Designing an Antibody Fv Against Ribosomal Silencing Factor RsfS

A glutamate projects from a helix of the target, ribosomal silencing factor RsfS from Atribacterota, and meets both chains of the starting antibody Fv. Around it lie other acidic residues, a few hydrophobic side chains and a stretch of strand. Every structure and outcome described here is a model's prediction, and none has been tested by experiment.

Target sequence: MNPKEKCLIVLEVADEKKMQDVVVLDLRNVFPVADYWIIGSAATFIQTKAIAEEIKKTLDSYSVQPFHIEGFDAGEWILMDYGDVIVHIFREEERQYYQLEKLWRNALLVYSKELQVNKFNEID

Starting design: VH: QVQLQESGPGLVKPSQTLSLTCSFSGFSLSSFFLAVGWIRQPSGKGLEWLAYIDFEDEKDYNPSLKSRLTISKDTSKNQVSLKITSVTAADTAVYFCARRRGYKFDYWGQGTLVTVSS VL: DIQMTQSTSSLSASVGDRVTITCRASQRIDILLAWYQQKPGKAVKLLIYYAKLLASGVPSRFSGSGSGTDYTLTISSLQQEDFATYFCQQSYDDAWTFGQGTKLEIK

Folding the sequences together gives this model.
Amino acid sequence: MNPKEKCLIVLEVADEKKMQDVVVLDLRNVFPVADYWIIGSAATFIQTKAIAEEIKKTLDSYSVQPFHIEGFDAGEWILMDYGDVIVHIFREEERQYYQLEKLWRNALLVYSKELQVNKFNEID
Amino acid sequence: QVQLQESGPGLVKPSQTLSLTCSFSGFSLSSFFLAVGWIRQPSGKGLEWLAYIDFEDEKDYNPSLKSRLTISKDTSKNQVSLKITSVTAADTAVYFCARRRGYKFDYWGQGTLVTVSS
Amino acid sequence: DIQMTQSTSSLSASVGDRVTITCRASQRIDILLAWYQQKPGKAVKLLIYYAKLLASGVPSRFSGSGSGTDYTLTISSLQQEDFATYFCQQSYDDAWTFGQGTKLEIK
């Protein structure tokens, strides 16, 4: 499964589970380890865990397993490392504190529902 | 509740322009990542995609029919229209409109039969 | 264009049967495959997308499988309302294409 397809599945789960403020950053030209970061939030740690569980379950059905999942127990900031795709699931308060998408000012924003950006079809 | 409904002339004479309207409710084409498309099915045959129009007014046409097709939208009326010029008997089909969400058609109309006959 | 082939045009079965409908792509389309149900005079209904994800409101007796070029739709225990025509569809390239359909008839 290529990284674009992983993102498509994660975005579908995010929509179904009502994940908030979902963005996808294209890091291929700025970070040599990962192709994409997917960042979104939820109001509660129960919801962040539920989103992470559904992402894992859905990708497992395609035989795609993460290398690592960090922060699941607390549910305040969950990182799911699929290698070429990294998923960040924040409780809403922690997202405002860390503001990870600002760390990569040079990254290309290729998806944001809030900003009405979808450049995903332009990615090869 | 998402619903789409096609309306058309029923009968069109050869060489005329076929005009179709899709009226929909439960969503808006001002909504992110949505599109409405047209698919047709001749009697006893498969489905053929014709055109899409999305929330940004981006249009895409089946290349084999592109010179005869025009798609447009009226966002305030929740309507999408398709015109097919210079129709022949080969254009006789049931015409469907459908909502595109991502890589799938998640809601369809019931279809409207258009017959091209002298 | 990518050709989608459903080798069986008509299939007879009884209520309670397990039914499998197949679809083959002329090239690799990965997960970008959907299944639709069509009944006469009714709106077409999406059943499966991304090869195996169940659409909202679709009964769990429906399932999709496959990868690469070969895909299947399975109905685990056929119900009276499942007699219909089934189409696969690829969304891998810009020219989305459909299989010719498989009509499921009561035996």

Binder residues are marked HC for the heavy chain or LC for the light chain, and unmarked residues belong to the target. Numbering is sequential along each chain, which makes the glutamate Glu12. Each candidate is built from the running best, initially the starting design, and compared with it.

The first candidate carries LC Asp30Leu in CDR-L1, where the aspartate rests against the target's Glu5 despite their like charges. The calculation strongly disfavors the edit. It yields no reliable binding pose, so contacts cannot explain the loss. Removing an apparent repulsion is not enough, perhaps because this loop position needs a polar side chain.

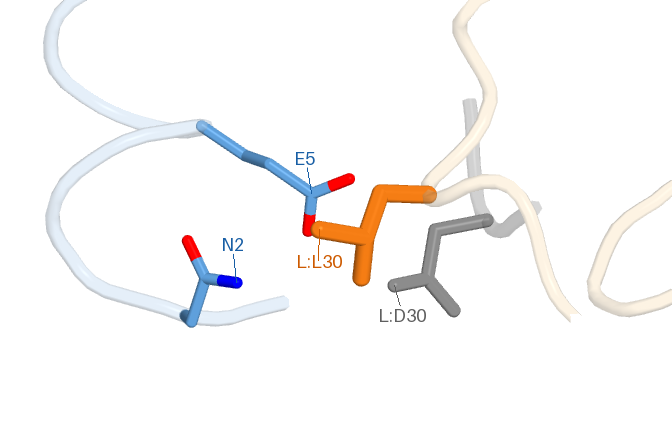
LC Asp30Leu is laid onto the earlier pose near Asn2 and Glu5, with the old side chain gray, the new one orange and target residues blue. Dashes in these pictures mark polar contacts in a single prediction; some don't hold up in repeat predictions, and the text doesn't count them.

LC Leu53Phe enlarges a CDR-L2 leucine that lies against the target's Tyr62. This candidate is also heavily disfavored, and the model cannot place it with confidence. Two aromatic rings can pack well together, but there may be too little room here for a rigid phenyl group.

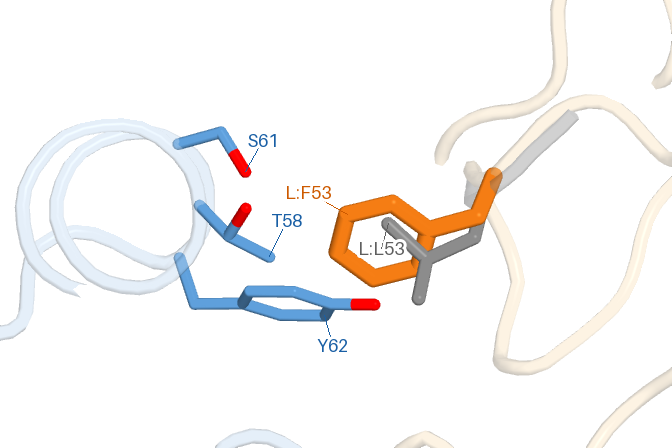
LC Leu53Phe is overlaid on the earlier pose beside target Thr58, Ser61 and Tyr62.

The next candidate is HC Tyr103Ile/LC Tyr50Lys. Both tyrosines touch the target's Leu8. The first, in CDR-H3, also hydrogen bonds to Asn121, while the second, in CDR-L2, bonds through its backbone to Tyr62. The pair is disfavored by a wide margin. No dependable pose emerges, and although poorer packing around Leu8 is a plausible cause, neither edit can be blamed alone.

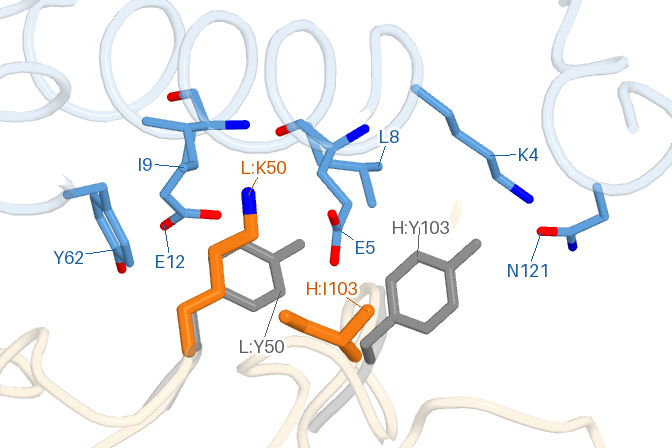
HC Tyr103Ile/LC Tyr50Lys is laid onto the earlier pose, with target residues including Leu8, Glu12, Tyr62 and Asn121.

HC Arg101His replaces a CDR-H3 arginine that forms salt bridges with Glu12 and Asp15. The calculation disfavors it and leaves its pose uncertain. Histidine is shorter than arginine and may be unable to bring a hydrogen bond donor within reach of these carboxylates.

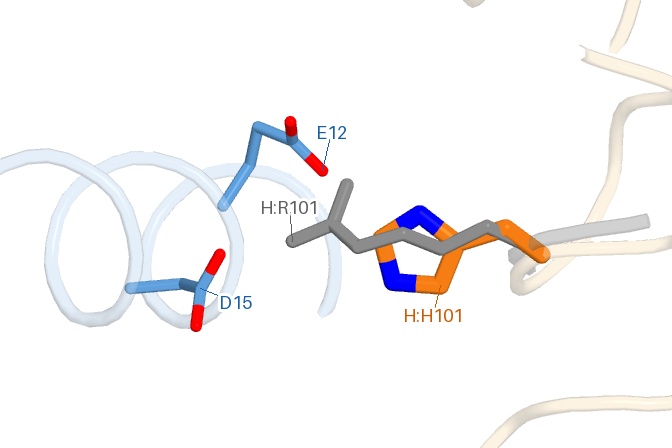
HC Arg101His is shown with target Glu12 and Asp15.

One position along, HC Gly102Arg adds a side chain where glycine makes no lasting contact with the target. This edit is favored, and the candidate becomes the running best. The new arginine lies against Leu11 and forms salt bridges with Glu12 and Asp15. Nearby, LC Tyr50 takes over from LC Tyr49 in hydrogen bonding to Glu12, and LC Leu53 reaches Thr58. The two acids sit about one helical turn apart, so the gain probably comes from a long, positive side chain engaging both.

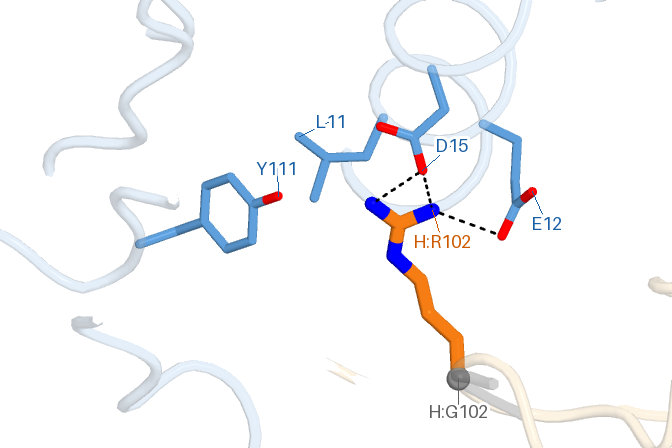
HC Gly102Arg is shown among target Leu11, Glu12, Asp15 and Tyr111.

On this background comes HC Lys104Arg/LC Leu32Phe. The CDR-H3 lysine forms a salt bridge with Glu12, and the CDR-L1 leucine only grazes Leu8. The calculation strongly favors the pair, and both edits are carried forward. Arginine preserves the salt bridge, while phenylalanine settles against Leu8. HC Tyr103 also gains a hydrogen bond to the backbone of Phe120, and LC Leu53 leaves Thr58. Fuller hydrophobic packing and arginine's broader charged group may both help, but their shares cannot be separated.

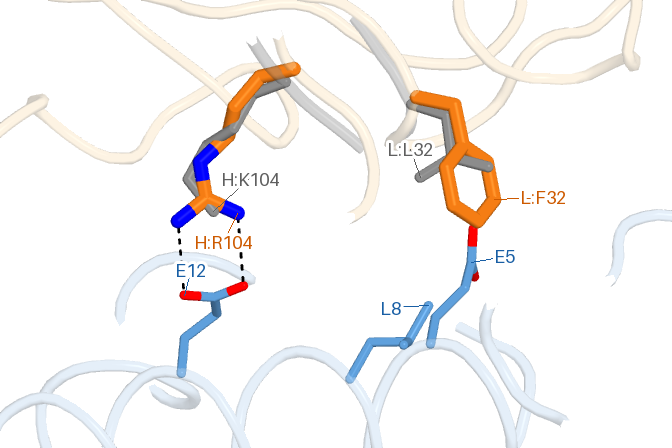
HC Lys104Arg/LC Leu32Phe is shown with target Glu5, Leu8 and Glu12.

LC Lys52Arg alters a CDR-L2 lysine that touches Tyr62 and hydrogen bonds to the backbone of Ser61. The edit is neither favored nor disfavored, so the running best keeps its lysine. Arginine makes the same hydrogen bond and lies against both residues. With no acidic partner among these contacts, it seems to offer little that lysine does not.

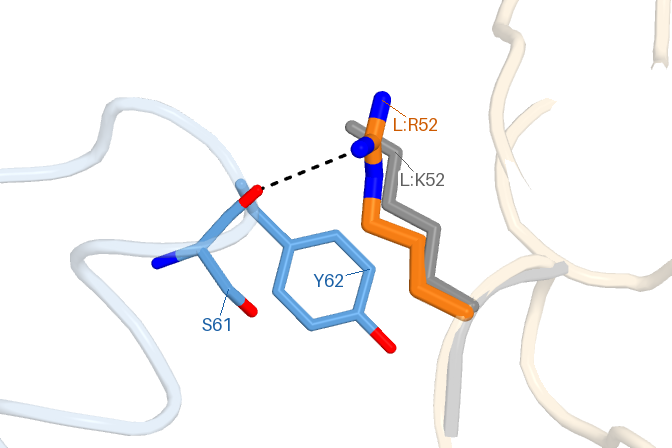
LC Lys52Arg is shown beside target Ser61 and Tyr62.

HC Arg104His returns to CDR-H3 and the arginine now paired with Glu12. The calculation disfavors this candidate. Histidine holds no persistent contact, and although HC Arg101 picks up a salt bridge to Glu12, that glutamate loses its packing with HC Arg102 and its hydrogen bond from LC Tyr50. Since lysine and arginine both make the bridge, the position appears to need length and positive charge.

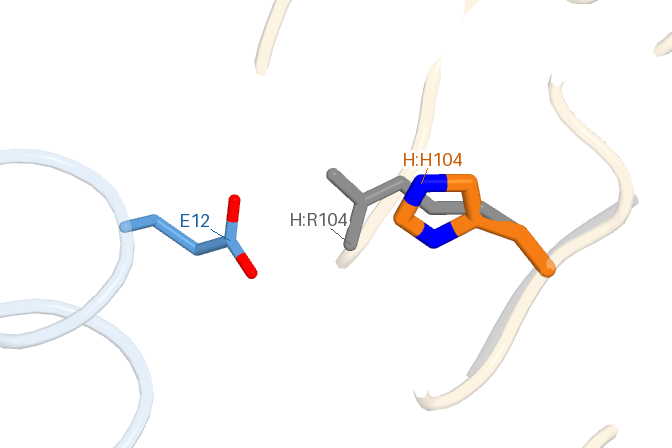
HC Arg104His is shown with target Glu12.

HC Phe33Tyr/HC Tyr103Gly changes two aromatic residues. The CDR-H1 phenylalanine rests on Tyr111 and Asn118 in the target's strands, and the tyrosine contacts Leu8 and the Phe120 backbone. The combination is strongly disfavored. HC Tyr33 keeps the old packing, whereas HC Gly103 makes no stable contact, and some neighboring contacts with Glu12 disappear. Glycine may loosen CDR-H3, though a cost from the added hydroxyl in CDR-H1 cannot be excluded.

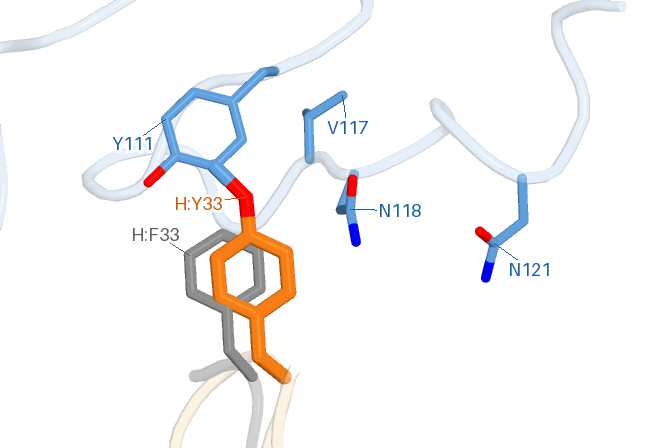
HC Phe33Tyr is shown with target Tyr111, Val117, Asn118 and Asn121.

LC Ile31Lys replaces a CDR-L1 isoleucine that sits among Glu5, Ile9 and Tyr62 and hydrogen bonds to Glu5 through its backbone. The result is sharply disfavored, with no trustworthy pose to inspect. Lysine could in principle pair with Glu5, but it probably cannot replace a branched hydrophobic group against Ile9 and Tyr62.

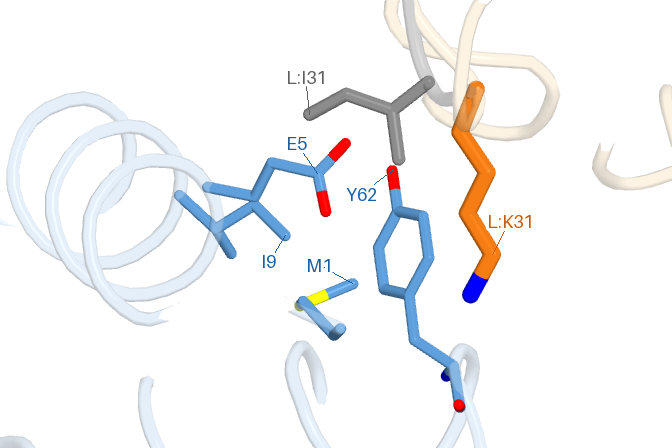
LC Ile31Lys is overlaid on the earlier pose near target Met1, Glu5, Ile9 and Tyr62.

HC Phe33Glu puts an acid in place of the ring that rests on Tyr111 and Asn118. The calculation favors it, and it joins the running best. The glutamate hydrogen bonds to both residues, although it lies near the like charge of Asp15. Elsewhere, the hydrogen bonds from HC Tyr103 to Phe120 and from LC Tyr50 to Glu12 are lost. A tyrosine hydroxyl and an asparagine amide are good donors to a carboxylate, and the new bonds apparently outweigh these costs.

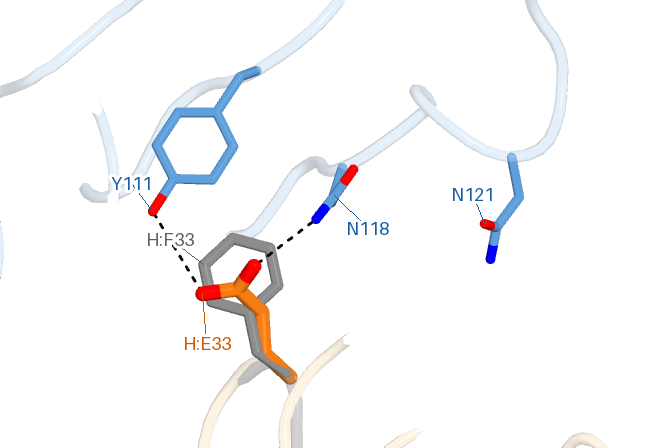
HC Phe33Glu is shown with target Tyr111, Asn118 and Asn121.

HC Glu33Val/HC Arg102Val replaces that glutamate, the partner of Tyr111 and Asn118, along with the arginine that now bridges Glu12 and Asp15 and hydrogen bonds to Tyr111. This candidate is disfavored by a large margin. Neither valine stays in contact with the target. Short nonpolar side chains presumably cannot sustain this polar network, though the cost of each edit alone is unknown.

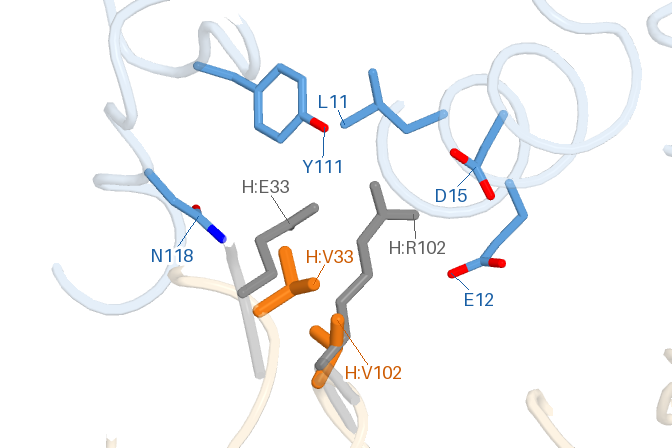
HC Glu33Val/HC Arg102Val is shown with target Leu11, Glu12, Asp15, Tyr111 and Asn118.

HC Tyr103Asp changes the tyrosine that, in the running best, touches Leu8 and hydrogen bonds to Asn121. The calculation is roughly indifferent, and tyrosine is retained. Aspartate only brushes Leu8, while LC Tyr50 gains contact with Ile9 and LC Ile31 loses its backbone bond to Glu5. The ring thus seems dispensable in this background, which cautions against blaming its removal alone for the two earlier double edits that included this position.

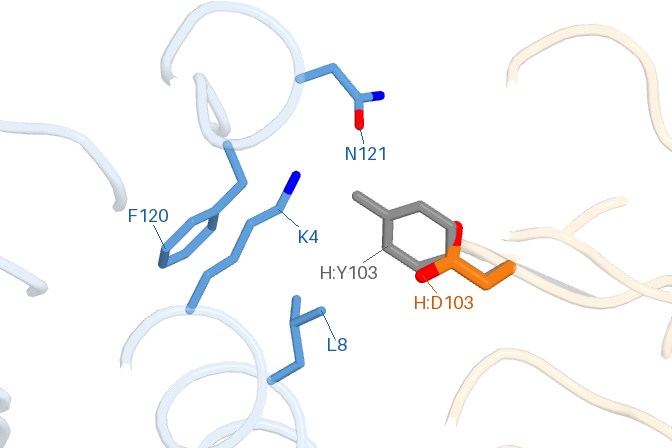
HC Tyr103Asp is shown with target Lys4, Leu8, Phe120 and Asn121.

HC Arg101Tyr replaces an arginine whose salt bridge is now to Asp15 alone. It comes out about level with the running best and is not adopted. Tyrosine hydrogen bonds to Asp15, and the close approach of HC Glu33 to that acid disappears. Set beside the histidine result, this suggests that reach and hydrogen bonding matter more here than charge, although histidine was tried before HC Arg102 was present.

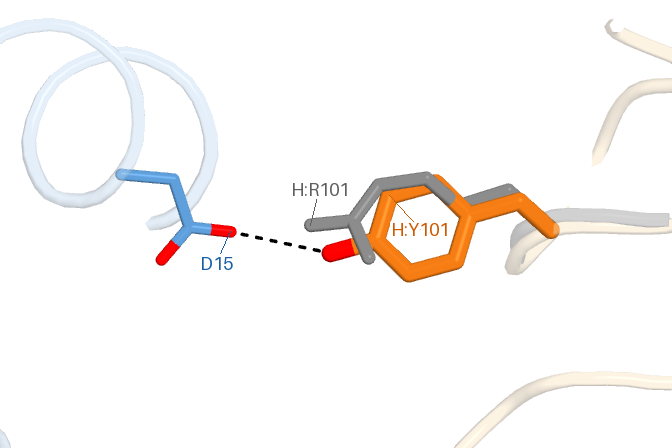
HC Arg101Tyr is shown with target Asp15.

The best design overall carries HC Phe33Glu/HC Gly102Arg/HC Lys104Arg/LC Leu32Phe. The calculation strongly favors it over the start and predicts its interface with confidence.

Final design: VH: QVQLQESGPGLVKPSQTLSLTCSFSGFSLSSFELAVGWIRQPSGKGLEWLAYIDFEDEKDYNPSLKSRLTISKDTSKNQVSLKITSVTAADTAVYFCARRRRYRFDYWGQGTLVTVSS VL: DIQMTQSTSSLSASVGDRVTITCRASQRIDIFLAWYQQKPGKAVKLLIYYAKLLASGVPSRFSGSGSGTDYTLTISSLQQEDFATYFCQQSYDDAWTFGQGTKLEIK

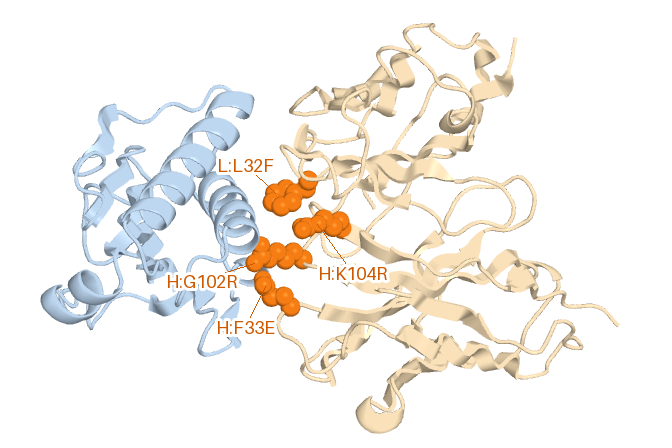
The final complex shows the target in pale blue, the binder in pale orange and the side chains that differ from the start as orange spheres.

Against this target, the predictions favor long, positive side chains facing Glu12 and Asp15, supplied by HC Arg102 and HC Arg104, with either arginine or tyrosine at HC position 101. At the strands, they favor a hydrogen bond acceptor, HC Glu33, for Tyr111 and Asn118, alongside the packing of the unedited HC Phe32. Around Leu8, Ile9 and Tyr62, they favor well-fitted hydrophobic contacts from LC Ile31, LC Phe32, LC Tyr50 and LC Leu53. LC position 52 tolerates arginine, and HC position 103 tolerates aspartate.

The predictions argue against histidine at HC positions 101 and 104, leucine in place of LC Asp30, lysine in place of LC Ile31, and phenylalanine in place of LC Leu53. Valines at HC positions 33 and 102, tyrosine at HC position 33, glycine or isoleucine at HC position 103, and lysine at LC position 50 are also suspect, though each is disfavored only as part of a pair.